# A nanobody against a Roseovarius DUF5666 protein

The target was a DUF5666 domain-containing protein from Roseovarius, possibly represented here by a single domain. Its binding site lay across strands with exposed aromatic and aliphatic side chains, bordered by loops. Every structure and every effect on binding described here was predicted by computation rather than measured.

Target sequence: MFRGTILYFSDDGGVAHIWCAKAGNPLFRARASDFPDLWPDLRVGMVVTVVGSTGTDEAQTVVTLEIAPQDEG

Starting nanobody: QVQLQESGGGLVQAGGSLRLSCVASGRFSGIDLSVWFRQAPGKERKFVAAIEGGGTLYAESVKGRFTISRDNAKNTVHLQMNSLKPEDTAVYYCHSRDGGTLRQYWGKGTQVTVSS

The predicted pose of the binder on its target:
């Protein structure tokens, strides 16, 4: 389980690219098709908690995605 | 509160260089992630480059031409932009995260215009 930041979305908005600096392969991809209920709430710069799939390391696909609590002040 | 201030934008001829700076001020534990985004007129804001924990990431369109770096002593993030093209014309925004609070901040942007 890693904490990451949404850096950008793909051109069609169907993939979010999440930077998890402490992971060995730090760039994760979350797909809108996997998270349809959460997707409207996602924004660039948002801190999220991710779990990636097992398998090849070329592109880590997110299998669990939660928005991390923000410090409201 | 943290304030981010971009500077270094301007008008430059194609092939030229600019160095953008983003200075963090106010009360914070430490900026651990900084990202440059840019937005051309009528287009969506797009990722340019990111730096966190010594690691860097670049958009494919800027690899080899732009370099992101940090000066921790001055709480400043830089974007060195070389070999500028008219397609690089945009407002460049600094985005940073305080590692202690995880609060996120945006600057107001600096205009970069690359003439042919």
């Amino acid at each position: 389980m890693f904490r990451g930041t949404i850096l950008y979305f793909s051109d069609d908005g169907g993939v979010a690219h999440i930077w998890c600096a402490k992971a060995g392969n730090p760039l994760f991809r979350a797909r809108a098709s996997d998270f349809p209920d959460l997707w409207p709430d996602l924004r660039v710069g948002m801190v999220v908690t991710v779990v990636g799939s097992t398998g090849t390391d070329e592109a880590q696909t997110v299998v669990t995605l939660e928005i991390a609590p923000q410090d409201e002040g | 509160q943290v304030q981010l201030q971009e500077s270094g934008g301007g008008l430059v001829q194609a092939g030229g260089s600019l160095r953008l700076s983003c200075v963090a001020s106010g009360r914070f534990s430490g900026i651990d992630l900084s990202v440059w985004f840019r937005q051309a007129p009528g287009k969506e804001r797009k990722f340019v480059a990111a730096i966190e924990g010594g690691g860097t990431l670049y958009a494919e369109s800027v690899k080899g031409r732009f370099t992101i770096s940090r000066d921790n002593a001055k709480n400043t993030v830089h974007l060195q932009m070389n070999s500028l093209k008219p397609e690089d014309t945009a407002v460049y925004y600094c985005h940073s995260r305080d590692g202690g609070t995880l609060r996120q901040y945006w600057g107001k942007g600096t205009q970069v215009t690359v003439s042919s």

Residues are numbered sequentially along each chain, without an antibody numbering scheme. At the outset, the binder's framework residues Phe37, Phe47 and Trp106 covered a patch formed by target Leu7, Tyr8 and Val44. Of the binder's three recognition loops, CDR1 met target Thr5, CDR2 lay against Trp19, and CDR3 reached Arg3, Thr5, Gly45 and Gln70. A script chose each swap and applied it to the template, the best design so far, against which the variant was then judged.

## CDR1 and CDR2 around target Trp19

The first swap, E52R, replaced a CDR2 glutamate that hydrogen-bonded to target Trp19 and rested against Trp19 and Ala21. Predicted binding remained comparable, and the starting design stayed the template. Arg52 kept both packing contacts but lost the hydrogen bond, and binder Ala50 left target Leu7. Those losses apparently cost little or were offset.

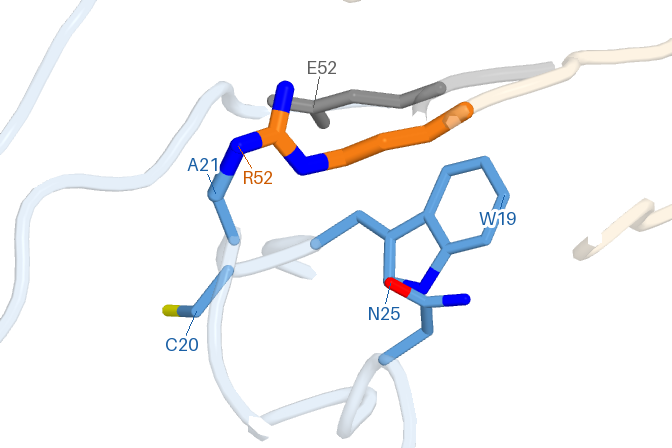
E52R is shown with the old side chain in gray, the new one in orange, and target Trp19, Cys20, Ala21 and Asn25 in blue. Here and below, any dashes link polar atoms that lie close in one sampled model; some don't hold up in repeat predictions, and the text doesn't count them.

G55F put a ring on a CDR2 glycine that had only grazed target Trp19. The computed change in binding was an increase, and this variant became the template. Phe55 lay against Trp19, probably burying an aromatic surface that glycine could not cover. Elsewhere, binder His95 gained a hydrogen bond to the backbone of target Gly45, and binder Gln104 packed against target Gln70.

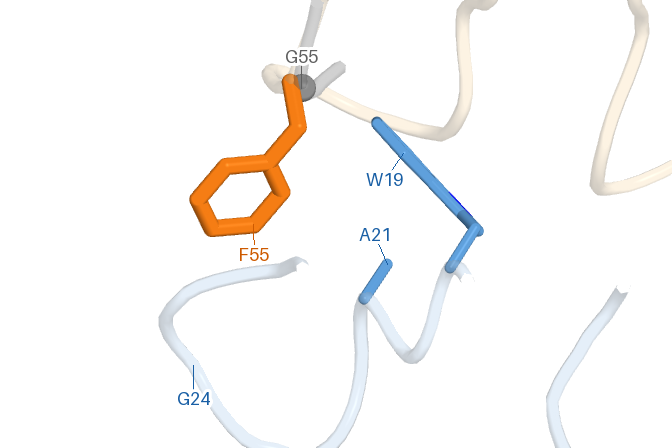
G55F is shown with target Trp19, Ala21 and Gly24.

In CDR1, L33I exchanged a leucine touching target Thr5 and Trp19 for its isomer. The modelled binder was no more or less sticky, and the swap was set aside. Ile33 retained only Trp19, which suggested that leucine's contact with Thr5 had contributed little.

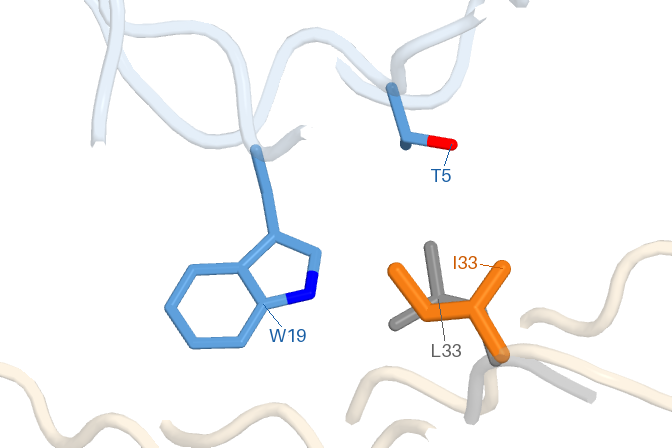
L33I is shown with target Thr5 and Trp19.

L57W enlarged a CDR2 leucine that sat against target Trp19 and Leu27. The variant was expected to bind far more weakly than the template and was discarded. It could not be placed reliably on the target, so crowding by the bulky indole was only a possible explanation.

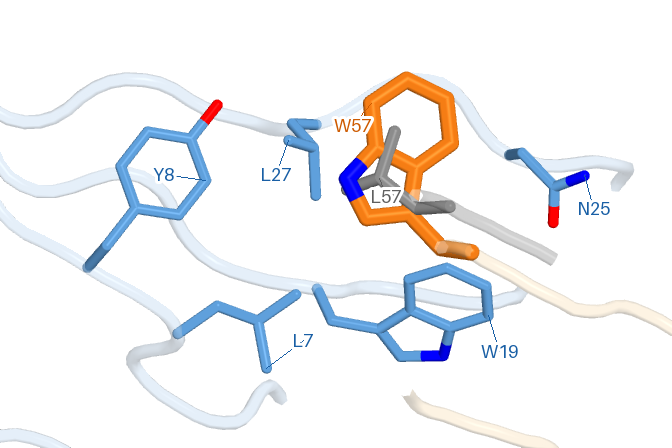
L57W is shown with target Leu7, Tyr8, Trp19, Asn25 and Leu27.

## CDR3 and the flank of CDR2

R97E reversed the charge of a CDR3 arginine that hydrogen-bonded to target Thr5 and leaned on Val47. For predicted binding, the swap was detrimental, and it was dropped. Glu97 merely brushed target Ala21. Binder Phe55 gained target Pro26, but binder His95 and Gln104 lost their contacts with target Gly45 and Gln70, respectively. Arginine may have helped to seat this stretch of CDR3.

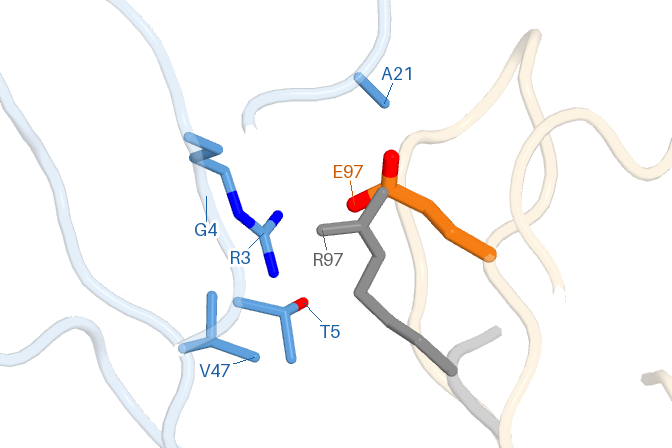
R97E is shown with target Arg3, Thr5, Ala21 and Val47.

L57P put proline in place of the leucine lying on target Trp19 and Leu27. Grafting it onto the template greatly loosened the predicted grip, so leucine stayed. No dependable arrangement of the complex emerged. Proline restricts the backbone and lacks an amide hydrogen, and it might have distorted CDR2.

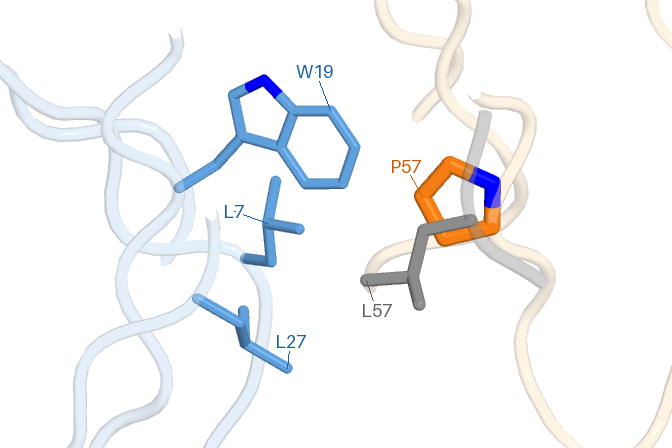
L57P is shown with target Leu7, Trp19 and Leu27.

H95F replaced a CDR3 histidine that touched target Gly45 and hydrogen-bonded to its backbone. Computed binding stayed much the same, and the template stood. Phe95 could not form that bond but covered target Val44 as well as Gly45. Binder Lys46 gained a salt bridge to target Asp11 and binder Leu102 met target Val47, while packing on target Leu7 by binder Val35 and on target Gln70 was lost. The gains and losses plausibly cancelled.

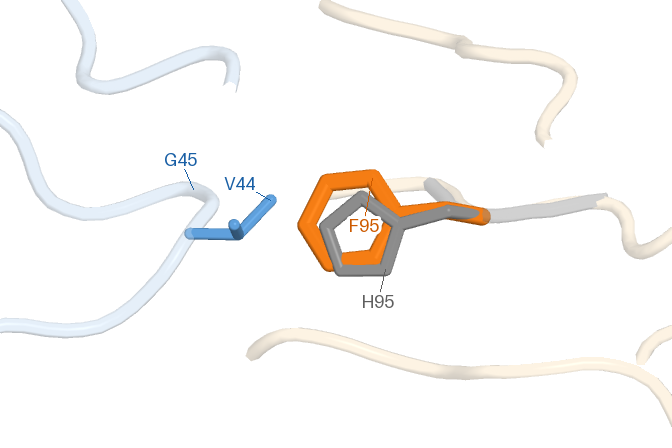
H95F is shown with target Val44 and Gly45, with the old binder laid onto the new pose.

L57V shortened the leucine that spanned target Trp19 and Leu27. The prediction was a decrease in binding, and the swap was rejected. Val57 reached Trp19 alone. Binder Gln104 gained a hydrogen bond to target Thr5, but binder Leu33 lost Thr5 and His95 lost its hold on target Gly45. A hydrophobic side chain seemed insufficient without leucine's shape and reach.

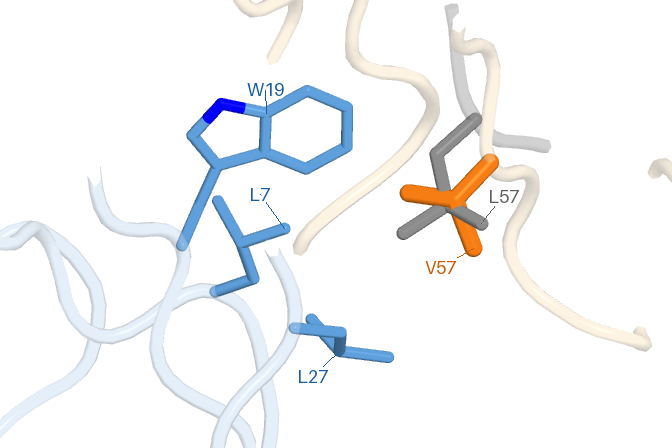
L57V is shown with target Leu7, Trp19 and Leu27.

L57R brought a long, charged side chain to the same contact with target Trp19 and Leu27. It left the modelled binder less sticky and was not kept. Arg57 still touched both residues, so the contacts did not explain the result. The cost of holding a charge beside nonpolar groups was one possibility.

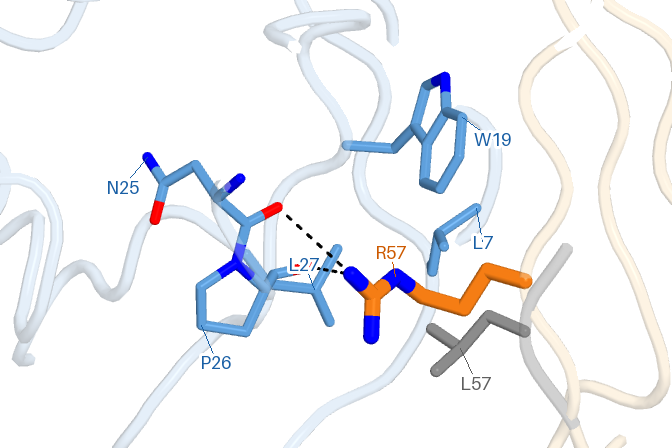
L57R is shown with target Leu7, Trp19, Pro26 and Leu27.

R103E altered a CDR3 arginine that lay along the target's acidic tail, making a salt bridge to Asp71 and a hydrogen bond to the Glu72 backbone. The variant was expected to bind more weakly than the template, which was retained. Glu103 found no lasting partner, and binder His95 and Gln104 again lost target Gly45 and Gln70. An attraction to the tail had probably become a repulsion.

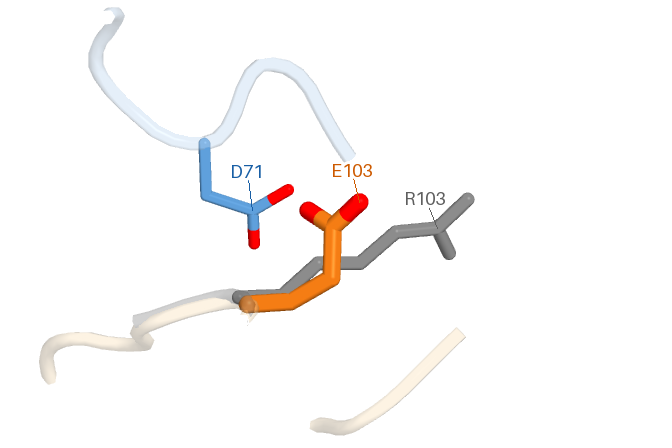
R103E is shown with target Asp71, with the old binder laid onto the new pose.

## The strand carrying target Thr5

L33Y introduced a phenol ring where the CDR1 leucine met target Thr5 and Trp19. For computed binding this was beneficial, and the variant became the template. Tyr33 hydrogen-bonded to Thr5 and spread over target Trp19, Cys20 and Ala21. The binder also shifted: its Phe37 gained target Thr5, Leu7 and Gly45, while its His95 left Gly45 and its Leu102 left target Arg3. Tyrosine offered both a flat surface and a polar group, which leucine and isoleucine lacked, although the new seating may have shared in the gain.

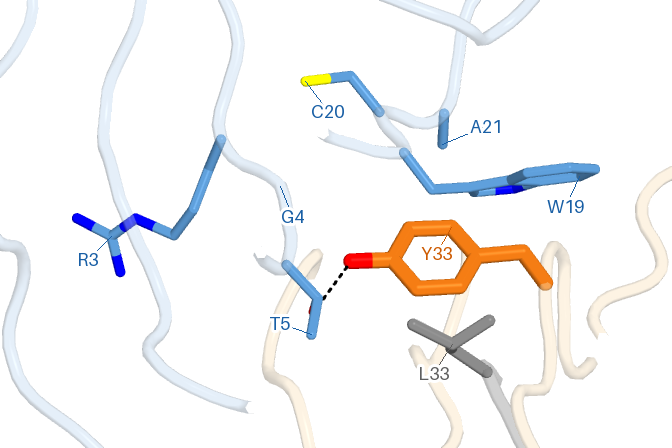
L33Y is shown with target Thr5, Trp19, Cys20 and Ala21.

Q104S trimmed a CDR3 glutamine that now rested on target Arg3 and Val47. Adding it to the template improved the predicted grip, and it was carried forward. Ser104 itself only skimmed the target. However, binder Asp32 reached target Ala21, and Tyr33 added packing and a backbone hydrogen bond with target Thr5. The benefit was probably indirect, with the smaller residue allowing CDR1 to settle closer.

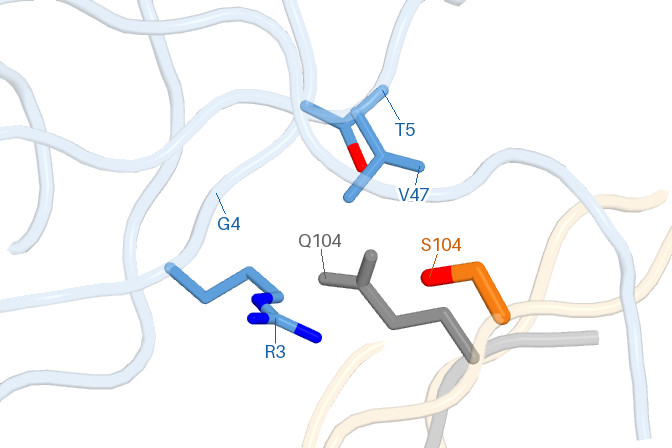
Q104S is shown with target Arg3, Gly4, Thr5 and Val47.

## The target's tail and neighboring site edges

R103N revisited binder Arg103, which by then made only glancing contact with target Glu72. Predicted binding remained comparable, and arginine stayed. Asn103 lay against target Asp71. With the earlier salt bridge already absent, a neutral replacement presumably had little to forfeit.

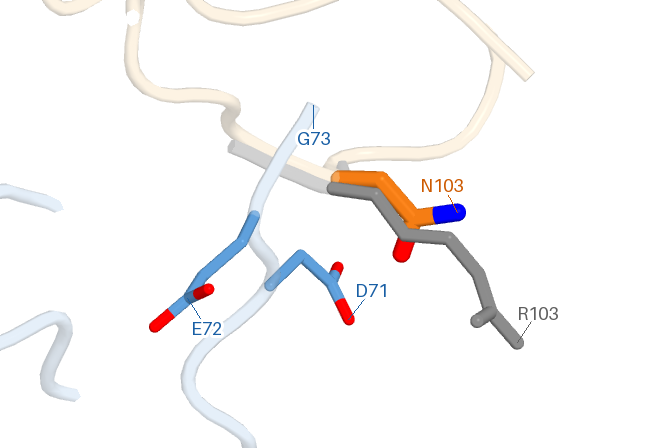
R103N is shown with target Asp71, Glu72 and Gly73.

F55Y added a hydroxyl to the CDR2 ring covering target Trp19, Gly24 and Pro26. Essentially no change in binding was computed, so the template kept phenylalanine. Tyr55 preserved those contacts, touched target Asn25 and hydrogen-bonded to its backbone. The ring seemed to do the useful work, perhaps because the added bond merely replaced one with water.

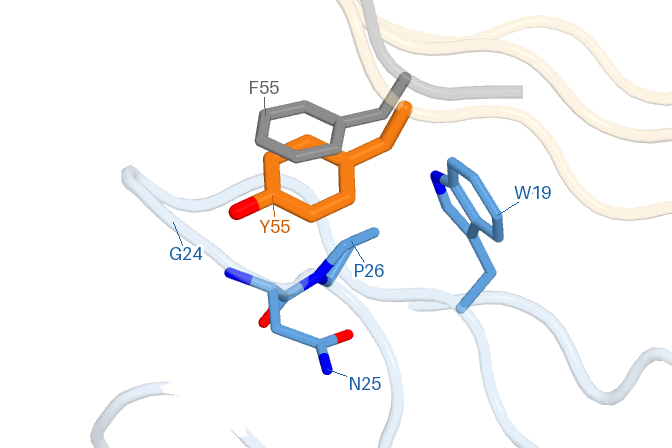
F55Y is shown with target Trp19, Gly24, Asn25 and Pro26.

Y105E replaced a CDR3 tyrosine that scarcely reached target Asp71 and Glu72. The modelled binder became far less sticky, and the swap was discarded. Glu105 only grazed Asp71. Although binder Arg103 regained its salt bridge, binder Asp32 lost target Ala21 and Tyr33 lost its bond to the backbone of target Thr5. Repulsion from the acidic tail, or loss of a ring that supported CDR3, may have unsettled the wider interface.

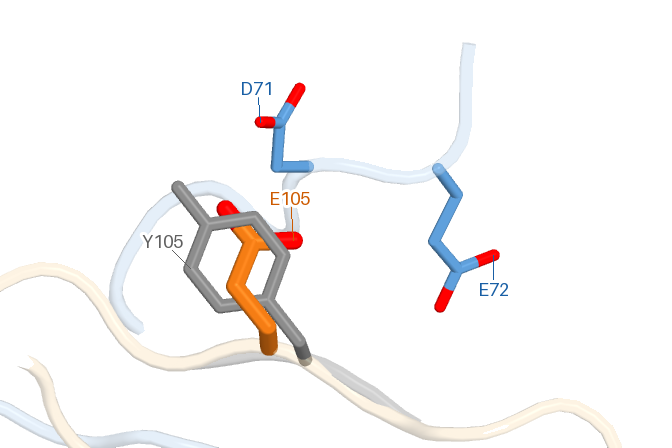
Y105E is shown with target Asp71 and Glu72.

Y105R placed a positive charge at the same light contact with target Asp71 and Glu72. This variant was expected to bind more weakly than the template and was not adopted. Arg105 lay on Glu72 and hydrogen-bonded to its backbone, while binder Glu52 lost its bond to target Trp19. Since both charges fared worse, the tyrosine itself probably mattered, with an extra penalty for the acid.

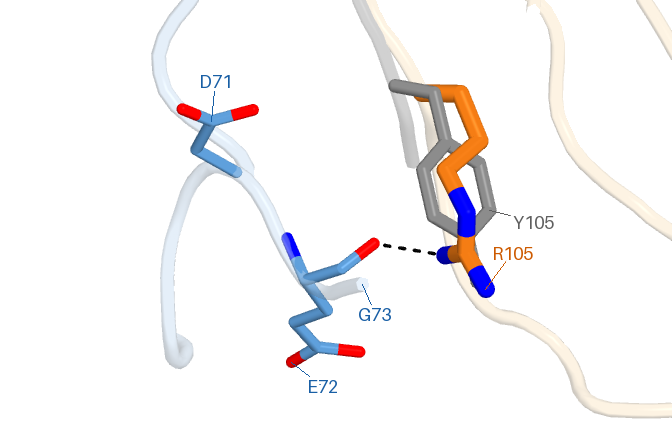
Y105R is shown with target Asp71, Glu72 and Gly73.

## The stretch from target Trp19 to Lys22

E52R came up again on the current template, where the glutamate still hydrogen-bonded to target Trp19 and touched Trp19 and Ala21. For predicted binding it was now beneficial, and the variant became the template. Arg52 kept that packing, extended to target Lys22 and Pro26, and hydrogen-bonded to the Lys22 backbone. The backbone of binder Ile51 bonded to Trp19, and binder Tyr33 gained target Gly4.

There were apparent costs as well. Binder Leu57 left target Leu27, and binder Arg97 lost a bond to the backbone of target Arg3 and sat near its like charge. The intervening swaps had probably positioned CDR2 so that arginine could reach a loop it had missed in the starting design.

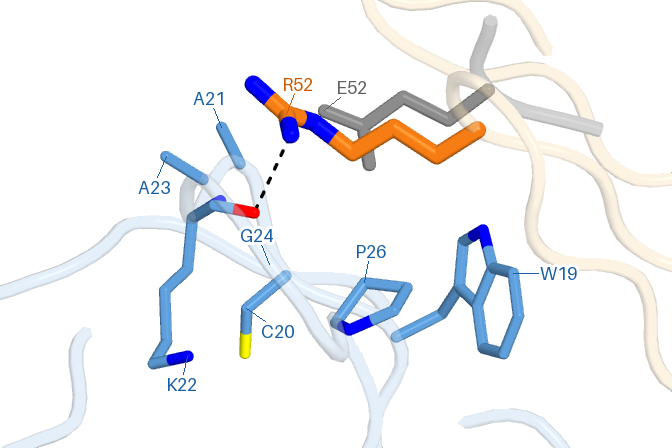
E52R is shown with target Trp19, Ala21, Lys22 and Pro26.

Y33D substituted a short acid for the tyrosine that covered target Gly4, Thr5, Trp19, Cys20 and Ala21 and hydrogen-bonded to both the side chain and backbone of Thr5. It loosened the template's predicted grip and was rejected. Asp33 kept only Trp19. Binder Asp32 lost target Ala21, and binder Ile51 and His95 lost bonds to target Trp19 and Thr5. New bonds from binder Arg45 and Arg97 to the target apparently could not make up for the missing ring.

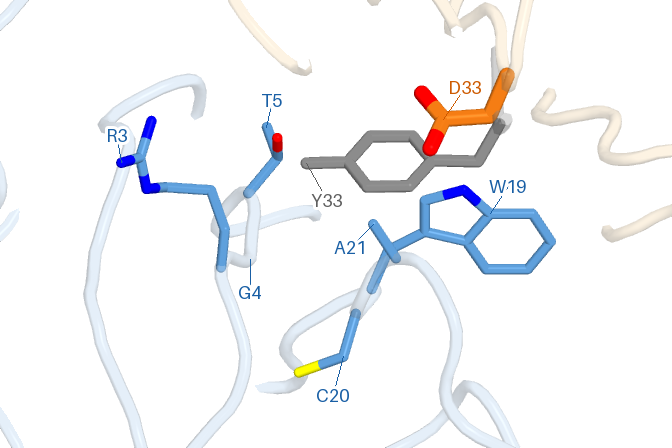
Y33D is shown with target Gly4, Thr5, Trp19, Cys20 and Ala21.

Y33W put a larger ring in place of the same tyrosine, which spanned target Thr5 and Trp19. Computed binding deteriorated sharply, and tyrosine stayed. Trp33 touched target Thr5, Trp19 and Ala21 but made neither bond to Thr5. Binder Phe37 also lost Thr5, and binder Ile51 lost its bond to Trp19. The site seemed to require tyrosine's particular size and hydroxyl.

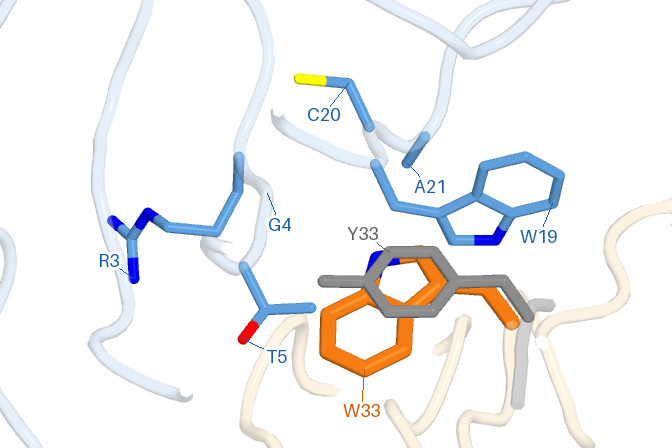
Y33W is shown with target Gly4, Thr5, Trp19, Cys20 and Ala21.

## The interface as a whole

The best design carried L33Y, E52R, G55F and Q104S. It was predicted to bind far better than the starting nanobody, and its interface was modelled with confidence.

Final nanobody: QVQLQESGGGLVQAGGSLRLSCVASGRFSGIDYSVWFRQAPGKERKFVAAIRGGFTLYAESVKGRFTISRDNAKNTVHLQMNSLKPEDTAVYYCHSRDGGTLRSYWGKGTQVTVSS

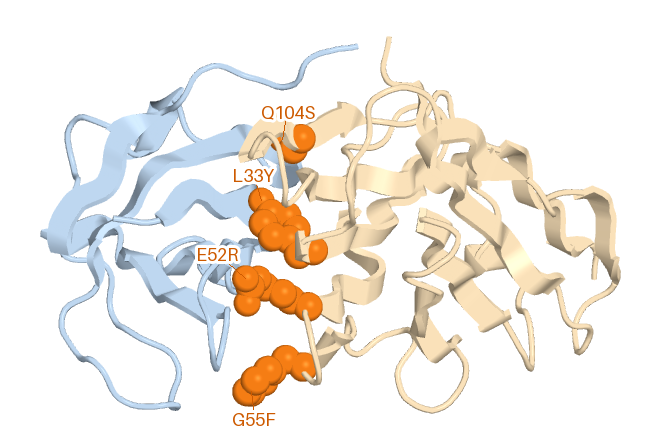
The final complex is shown with the target in pale blue, the binder in pale orange, and side chains that differ from the start as orange spheres.

The predictions favored a binder that surrounded target Trp19 and hydrogen-bonded to Thr5. Tyrosine at binder position 33 did both. Position 55 suited an aromatic ring, either phenylalanine or tyrosine, and position 57 preferred leucine to every alternative tried. Arginine at 52 helped only in the later template, where it reached the target's Lys22 loop, and a small serine at 104 appeared to leave room for a closer fit. Framework Phe37, Phe47 and Trp106 covered the patch around target Leu7 and Val44, though they were never varied.

Binder positions 95 and 103 tolerated phenylalanine and asparagine, respectively, whereas Tyr105 was best retained despite its light contacts. The predictions argued against tryptophan at 33 or 57, against proline, valine or arginine at 57, against either charge at 105, and against new acidic side chains at 33, 97 or 103.